# Designing a minibinder for a Pseudomonas DUF4265 protein

The target is a DUF4265 domain-containing protein from Pseudomonas. Its binding site consists mainly of strands and loops, with a few helical residues, and offers hydrophobic, polar and charged groups.

Target sequence: MVTESSCSVTHLRRRPVNDCQGPAILRKSARLARGPKGTAAYYSMNQGQVMDKIMLRLTVVDDYPPVASEGVWAERQPDGLYRIANLPFYSQDACYEDDVEVQVEADGLKWFRRVGRSSGNSTLRLVFFDAGRARTPEVLARINALGCSWEGMSKAFLAVNVPASVSLDSVLEYLQECFEQDWLDYESGLLRQ

Starting minibinder, 63 residues: MKGVWVDKNDDGNYVVYALDDNDEEAEPLAESDDLEEAAEVWAEYRGDNLFDDIASILLYLLR

Computed backbone of the complex, before any changes:
Amino acid sequence: MVTESSCSVTHLRRRPVNDCQGPAILRKSARLARGPKGTAAYYSMNQGQVMDKIMLRLTVVDDYPPVASEGVWAERQPDGLYRIANLPFYSQDACYEDDVEVQVEADGLKWFRRVGRSSGNSTLRLVFFDAGRARTPEVLARINALGCSWEGMSKAFLAVNVPASVSLDSVLEYLQECFEQDWLDYESGLLRQ
Amino acid sequence: MKGVWVDKNDDGNYVVYALDDNDEEAEPLAESDDLEEAAEVWAEYRGDNLFDDIASILLYLLR
Repeated sequence: MVTESSCSVTHLRRRPVNDCQGPAILRKSARLARGPKGTAAYYSMNQGQVMDKIMLRLTVVDDYPPVASEGVWAERQPDGLYRIANLPFYSQDACYEDDVEVQVEADGLKWFRRVGRSSGNSTLRLVFFDAGRARTPEVLARINALGCSWEGMSKAFLAVNVPASVSLDSVLEYLQECFEQDWLDYESGLLRQ
Repeated sequence: MKGVWVDKNDDGNYVVYALDDNDEEAEPLAESDDLEEAAEVWAEYRGDNLFDDIASILLYLLR
């Protein structure tokens, strides 16, 4: 299919589905095969600090994003704001390293209220097409060389952080080249440039 | 930040990898023929409680 999937990052479900995973979905015991590092605490303790989970509400339009919220780790700052320590995948309201105000709601979770101090960062999302999947390492190396960082859900779906010190236009120019080669499409998160 | 991601290996199993600061994959954290089990490991390492939604997204992305 050449049309919508190449033109829209927002339609992750455009391809027809007829290659279902069979009975393998029912194997709950495979959780015991976890690797030696063991826990998600690896990320929350990566900097030698205890992190808090912050929930970000997402505005869903036409079933996209496919979730109504996402979680990120954050570090409480001396003034009580929380510094976001993950790249949000979908949020249009906050970026990596923003210091944000939160509110504990009735569910006991800390929910994002507003940005208290902006990092100046911007977020982009990348979706690799089949033709571009072998290129993921090359593209990510170039993203790093431009001064950006990234976090992936898979080799096909990643978020990119564009620091305030890095030209967003330069990053977008490169990504447009990748798009024209049919390797990937890209989409804006929150842009601050 | 590097990250944790899910990929499908040549045997058709889903493997969860942690990436270190040098862009190198660490040891596989888990391997399962069940995508929901792999997605649960991914979400646990990322610290996300969106497990069911993440499994649906990964199922679509990794077809």

All structures and binding outcomes here are computed rather than measured. Each variant is built from the best design so far and compared with it.

## 1. V6K

Binder V6, in the first strand, forms a backbone-to-backbone hydrogen bond with target M153. Would you keep V6K or drop it?

Prediction: Drop it; modelled binding suffers. No reliable bound arrangement emerges. Valine favors strand geometry, so lysine may support this backbone pairing less well.

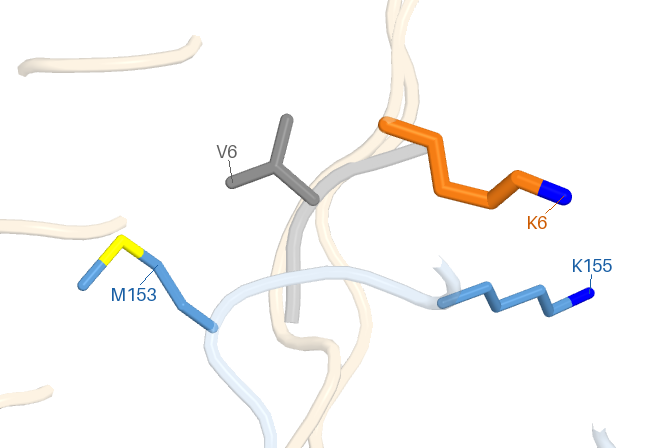
V6K is overlaid on the earlier pose, with the old side chain gray, the new one orange, and target M153 and K155 blue. These views use one predicted model apiece and draw its polar contacts as dashes; the discussion ignores those that don't recur across predictions.

## 2. L58W

Binder L58, in the second helix, rests against target M153. Does L58W damage the interface?

Prediction: Yes, binding is expected to suffer, so leucine stays. The variant cannot be placed confidently on the target, perhaps because tryptophan is too bulky for this space.

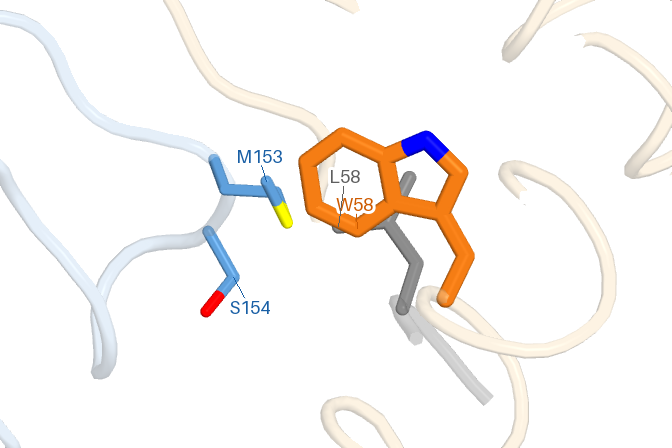
L58W is shown with target M153 and S154.

## 3. L61Q

Binder L61, late in the second helix, touches target M153 and F157. How does L61Q affect complex formation?

Prediction: Complex formation is predicted to be favored, and L61Q is carried forward. Q61 retains contact with target F157 and hydrogen-bonds to target S154, while its backbone bonds to target R133. The pose shifts, altering contacts elsewhere too. Glutamine probably suits this partly polar spot because it offers both packing surface and an amide.

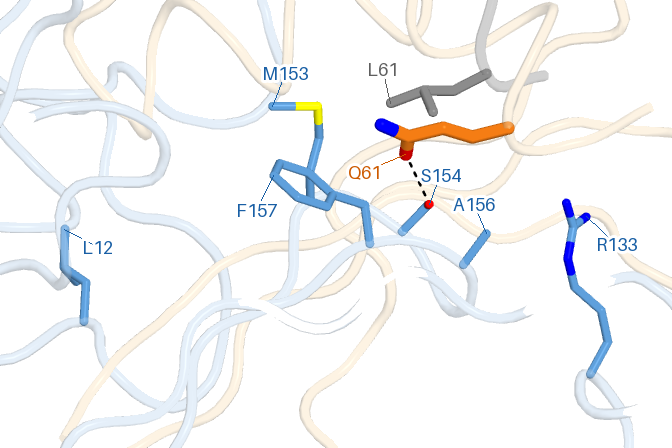
L61Q is shown with target R133, M153, S154 and F157.

## 4. K2I/D52R

Binder K2, in the opening loop, grazes target Y42, N86 and E151. Binder D52, in the second helix, has no lasting target contact. In which direction, if any, does K2I/D52R move binding?

Prediction: Upward; computed binding improves, and both changes are kept. I2 only brushes target E151, and R52 finds no steady partner. As the binder shifts, its D48 replaces its R46 in bonding to the backbone of target G71. The contacts do not clearly explain the gain, and neither change can be credited alone.

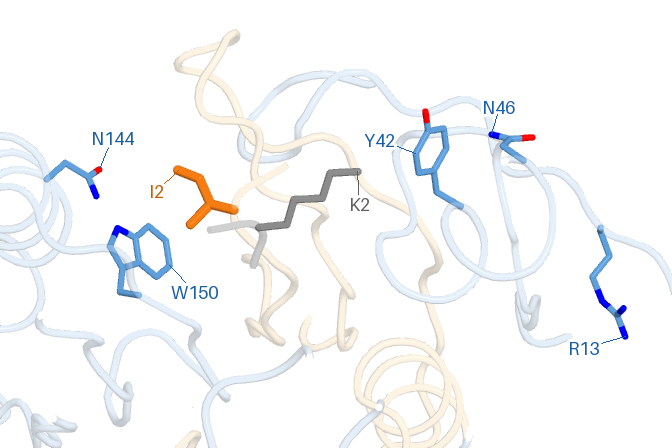
K2I is shown with target R13, Y42, N46, N144 and W150.

## 5. R46M

Binder R46, in the first helix, lies against target N86 and F89, hydrogen-bonds to the backbone of target L87 and forms a salt bridge with target E151. Is the R46M variant a weaker or stronger partner?

Prediction: Much weaker, by computation, so arginine stays. No dependable pose is found. Methionine supplies neither the charge nor the hydrogen-bond donors of arginine, which likely accounts for the loss.

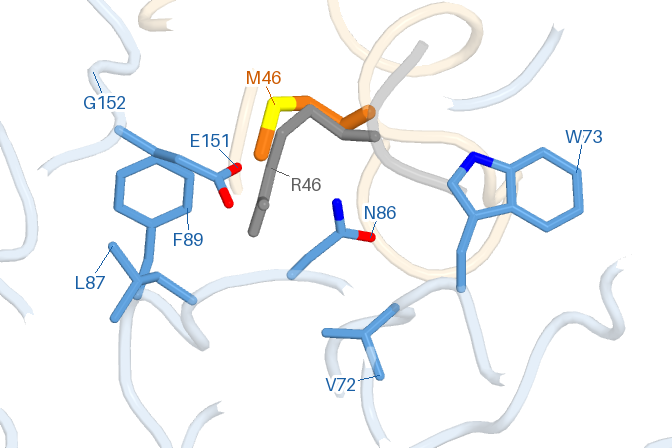
R46M is overlaid on the earlier pose beside target N86, L87, F89 and E151.

## 6. N49D/I57T

Binder N49, in the loop between the helices, hydrogen-bonds to target K53. Binder I57, in the second helix, sits against target P66 and M153. Would you keep N49D/I57T or drop it?

Prediction: Drop it; predicted binding falls sharply. The bound arrangement becomes uncertain. Smaller, more polar threonine may cover the hydrophobic patch poorly, but this variant cannot separate the two changes.

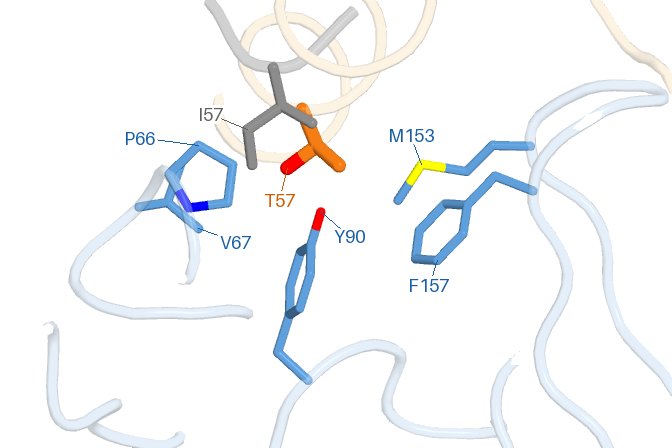
I57T is shown with target P66, V67, Y90, M153 and F157.

## 7. L62F

Binder L62, at the end of the second helix, makes only glancing contact with target S154. Does L62F damage the interface?

Prediction: Yes, modelled binding suffers greatly, and the change is dropped. F62 still only skims target S154. The pose shifts, bringing binder E25 to target K155 and binder I57 to target Y90, but these added contacts do not explain the loss.

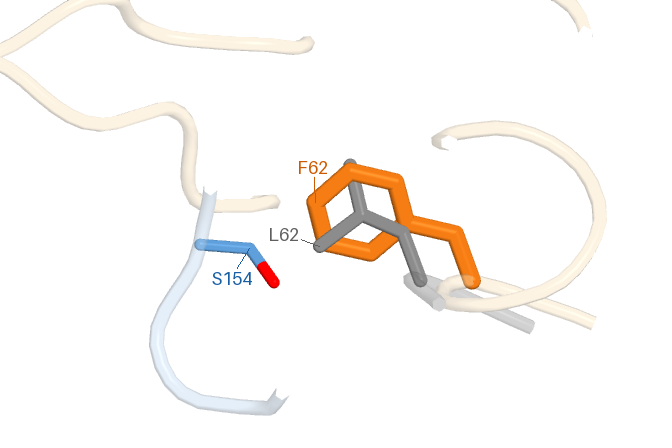
L62F is shown beside target S154, with the old binder overlaid on the new pose.

## 8. N49E

Binder loop residue N49 offers a neutral amide in its hydrogen bond with target K53. What does N49E do to complex formation?

Prediction: Complex formation is predicted to be strongly disfavored, so N49 remains. No trustworthy pose emerges, although an acid might seem a natural partner for lysine. Glutamate's extra length may fit this loop poorly.

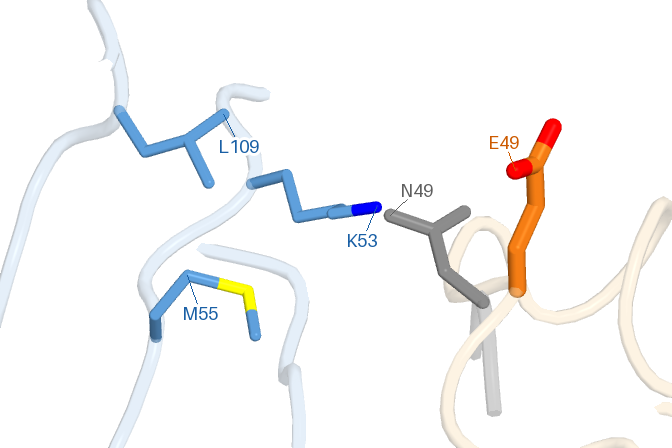
N49E is shown with target K53, M55 and L109.

## 9. W5L

Binder W5, in the first strand, spreads across target L140, W150, G152, S154, K155 and L158. Does W5L make a weaker or stronger partner?

Prediction: Weaker, according to the modelling, and tryptophan is retained. Of those target residues, L5 reaches only G152 and S154, and the pose shifts. Leucine is hydrophobic but seems too small to replace the broad aromatic ring.

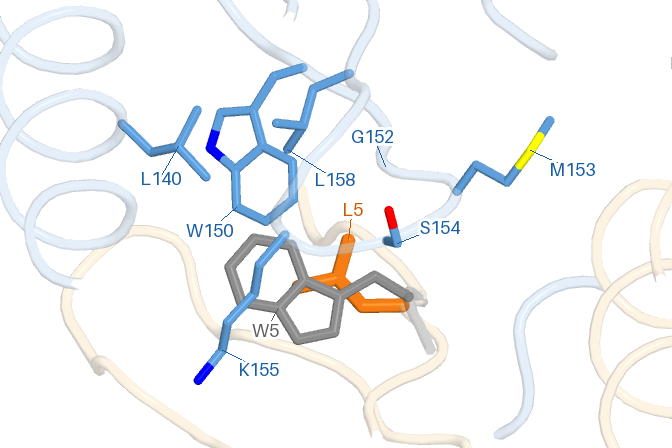
W5L is shown with target L140, W150, G152, S154, K155 and L158.

## 10. L50N

Binder L50, in the loop between the helices, scarcely reaches target S69. Which way, if at all, does L50N move binding?

Prediction: Upward; predicted binding improves greatly, giving a new best design so far. N50 hydrogen-bonds to both the backbone and side chain of target S69. In the shifted pose, binder D23 meets target W150, binder D48 meets target E70, and binder E25 forms a salt bridge with target K155. An amide probably matches this polar spot better than a hydrocarbon does.

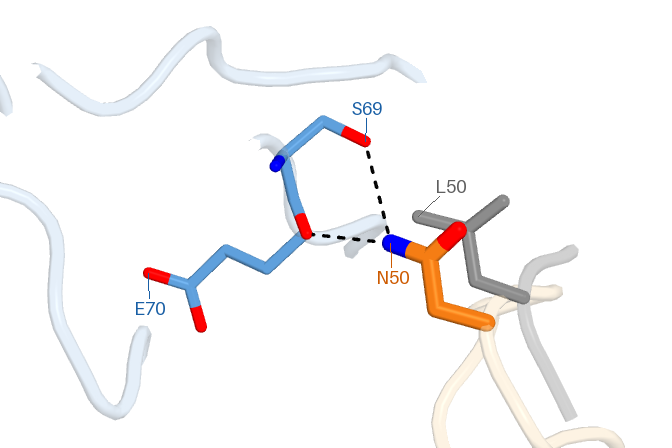
L50N is shown with target S69 and E70.

## 11. D48Q

Binder D48, in the same loop, touches target E70 and G71 and hydrogen-bonds to the latter's backbone. Would you keep D48Q or drop it?

Prediction: Keep it; computed binding improves. Q48 preserves the interactions with target G71, and binder R46 regains its bond to that backbone as the pose adjusts. Removing a negative charge beside target E70 may relieve repulsion.

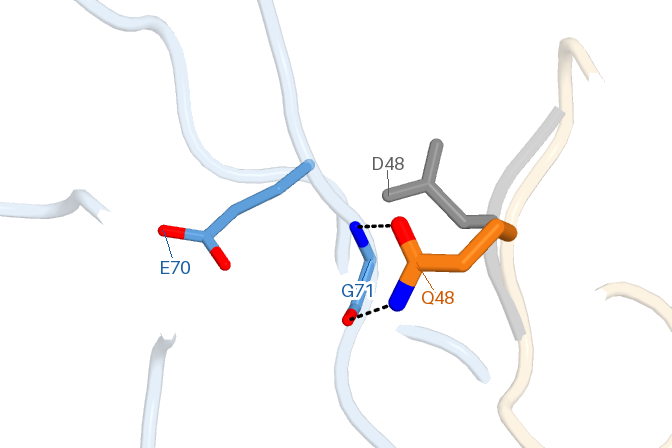
D48Q is shown with target E70 and G71.

## 12. N22I

Binder N22 lies in a loop and has no persistent contact with the target. Does N22I harm the interface?

Prediction: Yes, binding is expected to weaken, so N22 stays. I22 nestles against target P137, L140, A141 and W150, but the binder moves, separating its D23 from target W150 and its E25 from target K155. Those losses may outweigh the new hydrophobic contact.

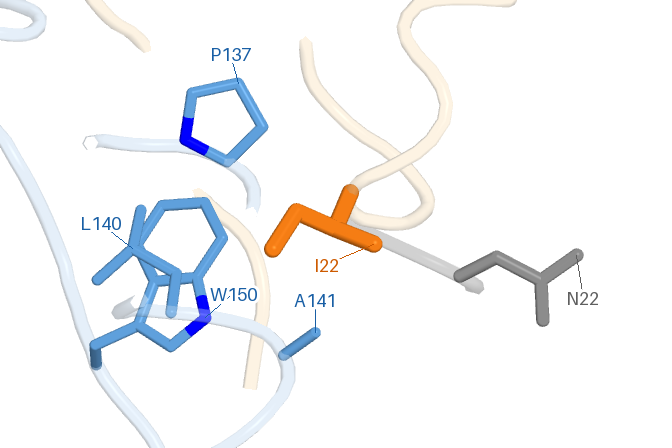
N22I is shown with target P137, L140, A141 and W150, with the old binder overlaid on the new pose.

## 13. N49D

Binder loop residue N49 now touches target M55 as well as hydrogen-bonding to target K53. How does N49D alone affect complex formation?

Prediction: It is predicted to leave complex formation about the same, and is not adopted. The pose shifts, and D49 forms a salt bridge with target K53 while still touching target M55. This tolerance points toward I57T as the problem in variant 6, and toward length rather than charge in variant 8, though the surrounding design has since changed.

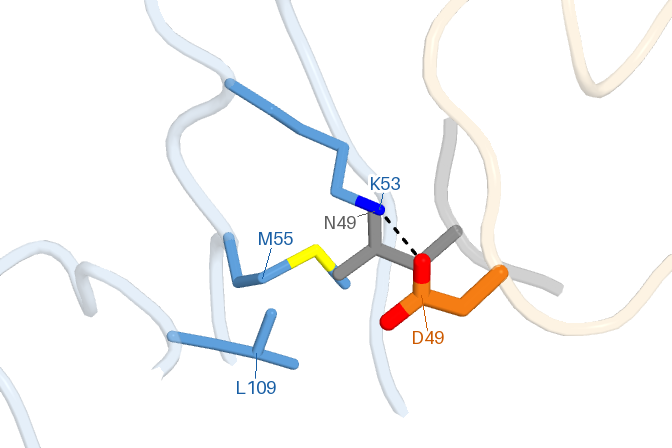
N49D is shown with target K53, M55 and L109.

## 14. N22I/R46M

Binder loop residue N22 has no steady target partner. Binder R46, in the first helix, engages target G71, N86, L87, F89 and E151. In which direction, if any, does N22I/R46M move binding?

Prediction: Downward; modelled binding deteriorates, and the pair is dropped. I22 makes the same trade as in variant 12. M46 still contacts target N86 and E151 but loses the salt bridge and the bonds to target G71 and L87. Since N22I is unfavorable alone, the share due to R46M is unclear.

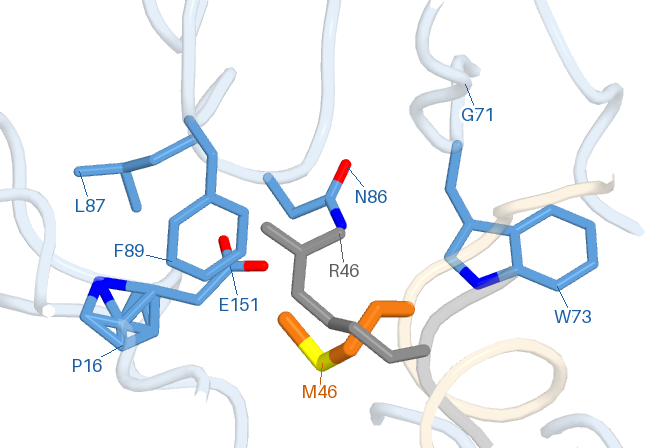
R46M is shown with target G71, N86, L87, F89 and E151.

## 15. M1L

Binder M1, at the tip of the opening loop, leans on target W73. Is the M1L variant a weaker or stronger partner?

Prediction: Apparently neither; computed binding is about the same, so M1 stays. L1 lies against target G38 and T39 in a shifted pose, suggesting that this terminus can swap partners at little cost.

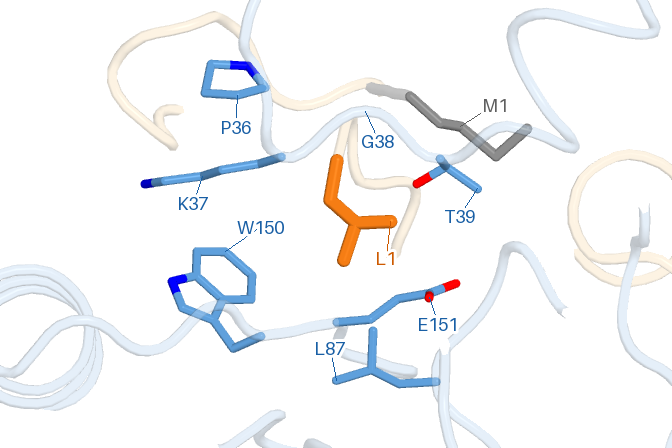
M1L is shown with target residues including G38 and T39, with the old binder overlaid on the new pose.

## The final design

The best design overall is variant 11, carrying K2I/D48Q/L50N/D52R/L61Q. It is predicted to bind far better than the starting design, and its interface is modelled with confidence.

Final sequence: MIGVWVDKNDDGNYVVYALDDNDEEAEPLAESDDLEEAAEVWAEYRGQNNFRDIASILLYQLR

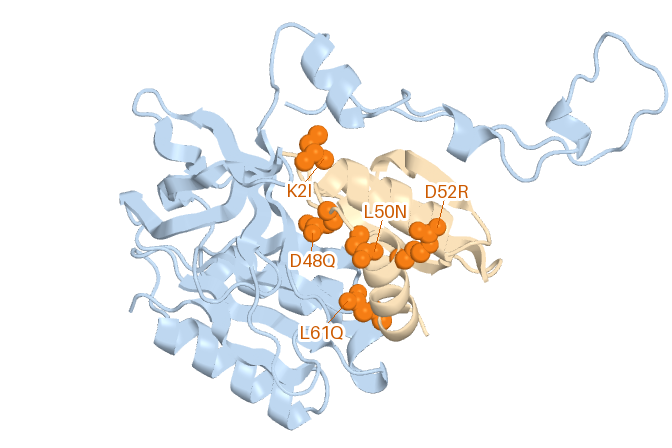
The final complex is shown with the target pale blue, the binder pale orange and the side chains that differ from the start as orange spheres.

## What this target wants from a binder

The predictions favor a binder built around the target strand containing M153. That means a broad aromatic at binder position 5, a strand-forming residue such as valine at 6, leucine rather than a bulky ring at 58, and probably a hydrophobic side chain at 57. Binder W42 also covers target F89 and M153, though no variant tests it.

Around this core, they favor arginine at binder position 46, facing target E151, and neutral amides: Q48 for target G71, N50 for target S69 and Q61 for target S154. Binder position 49 accepts a short asparagine or aspartate beside target K53.

The predictions argue against leucine at binder position 5, lysine at 6, isoleucine at 22, methionine at 46, glutamate at 49 and large aromatics at 58 or 62. At the edges of this interface, they favor well-placed hydrogen bonds over added hydrophobic bulk.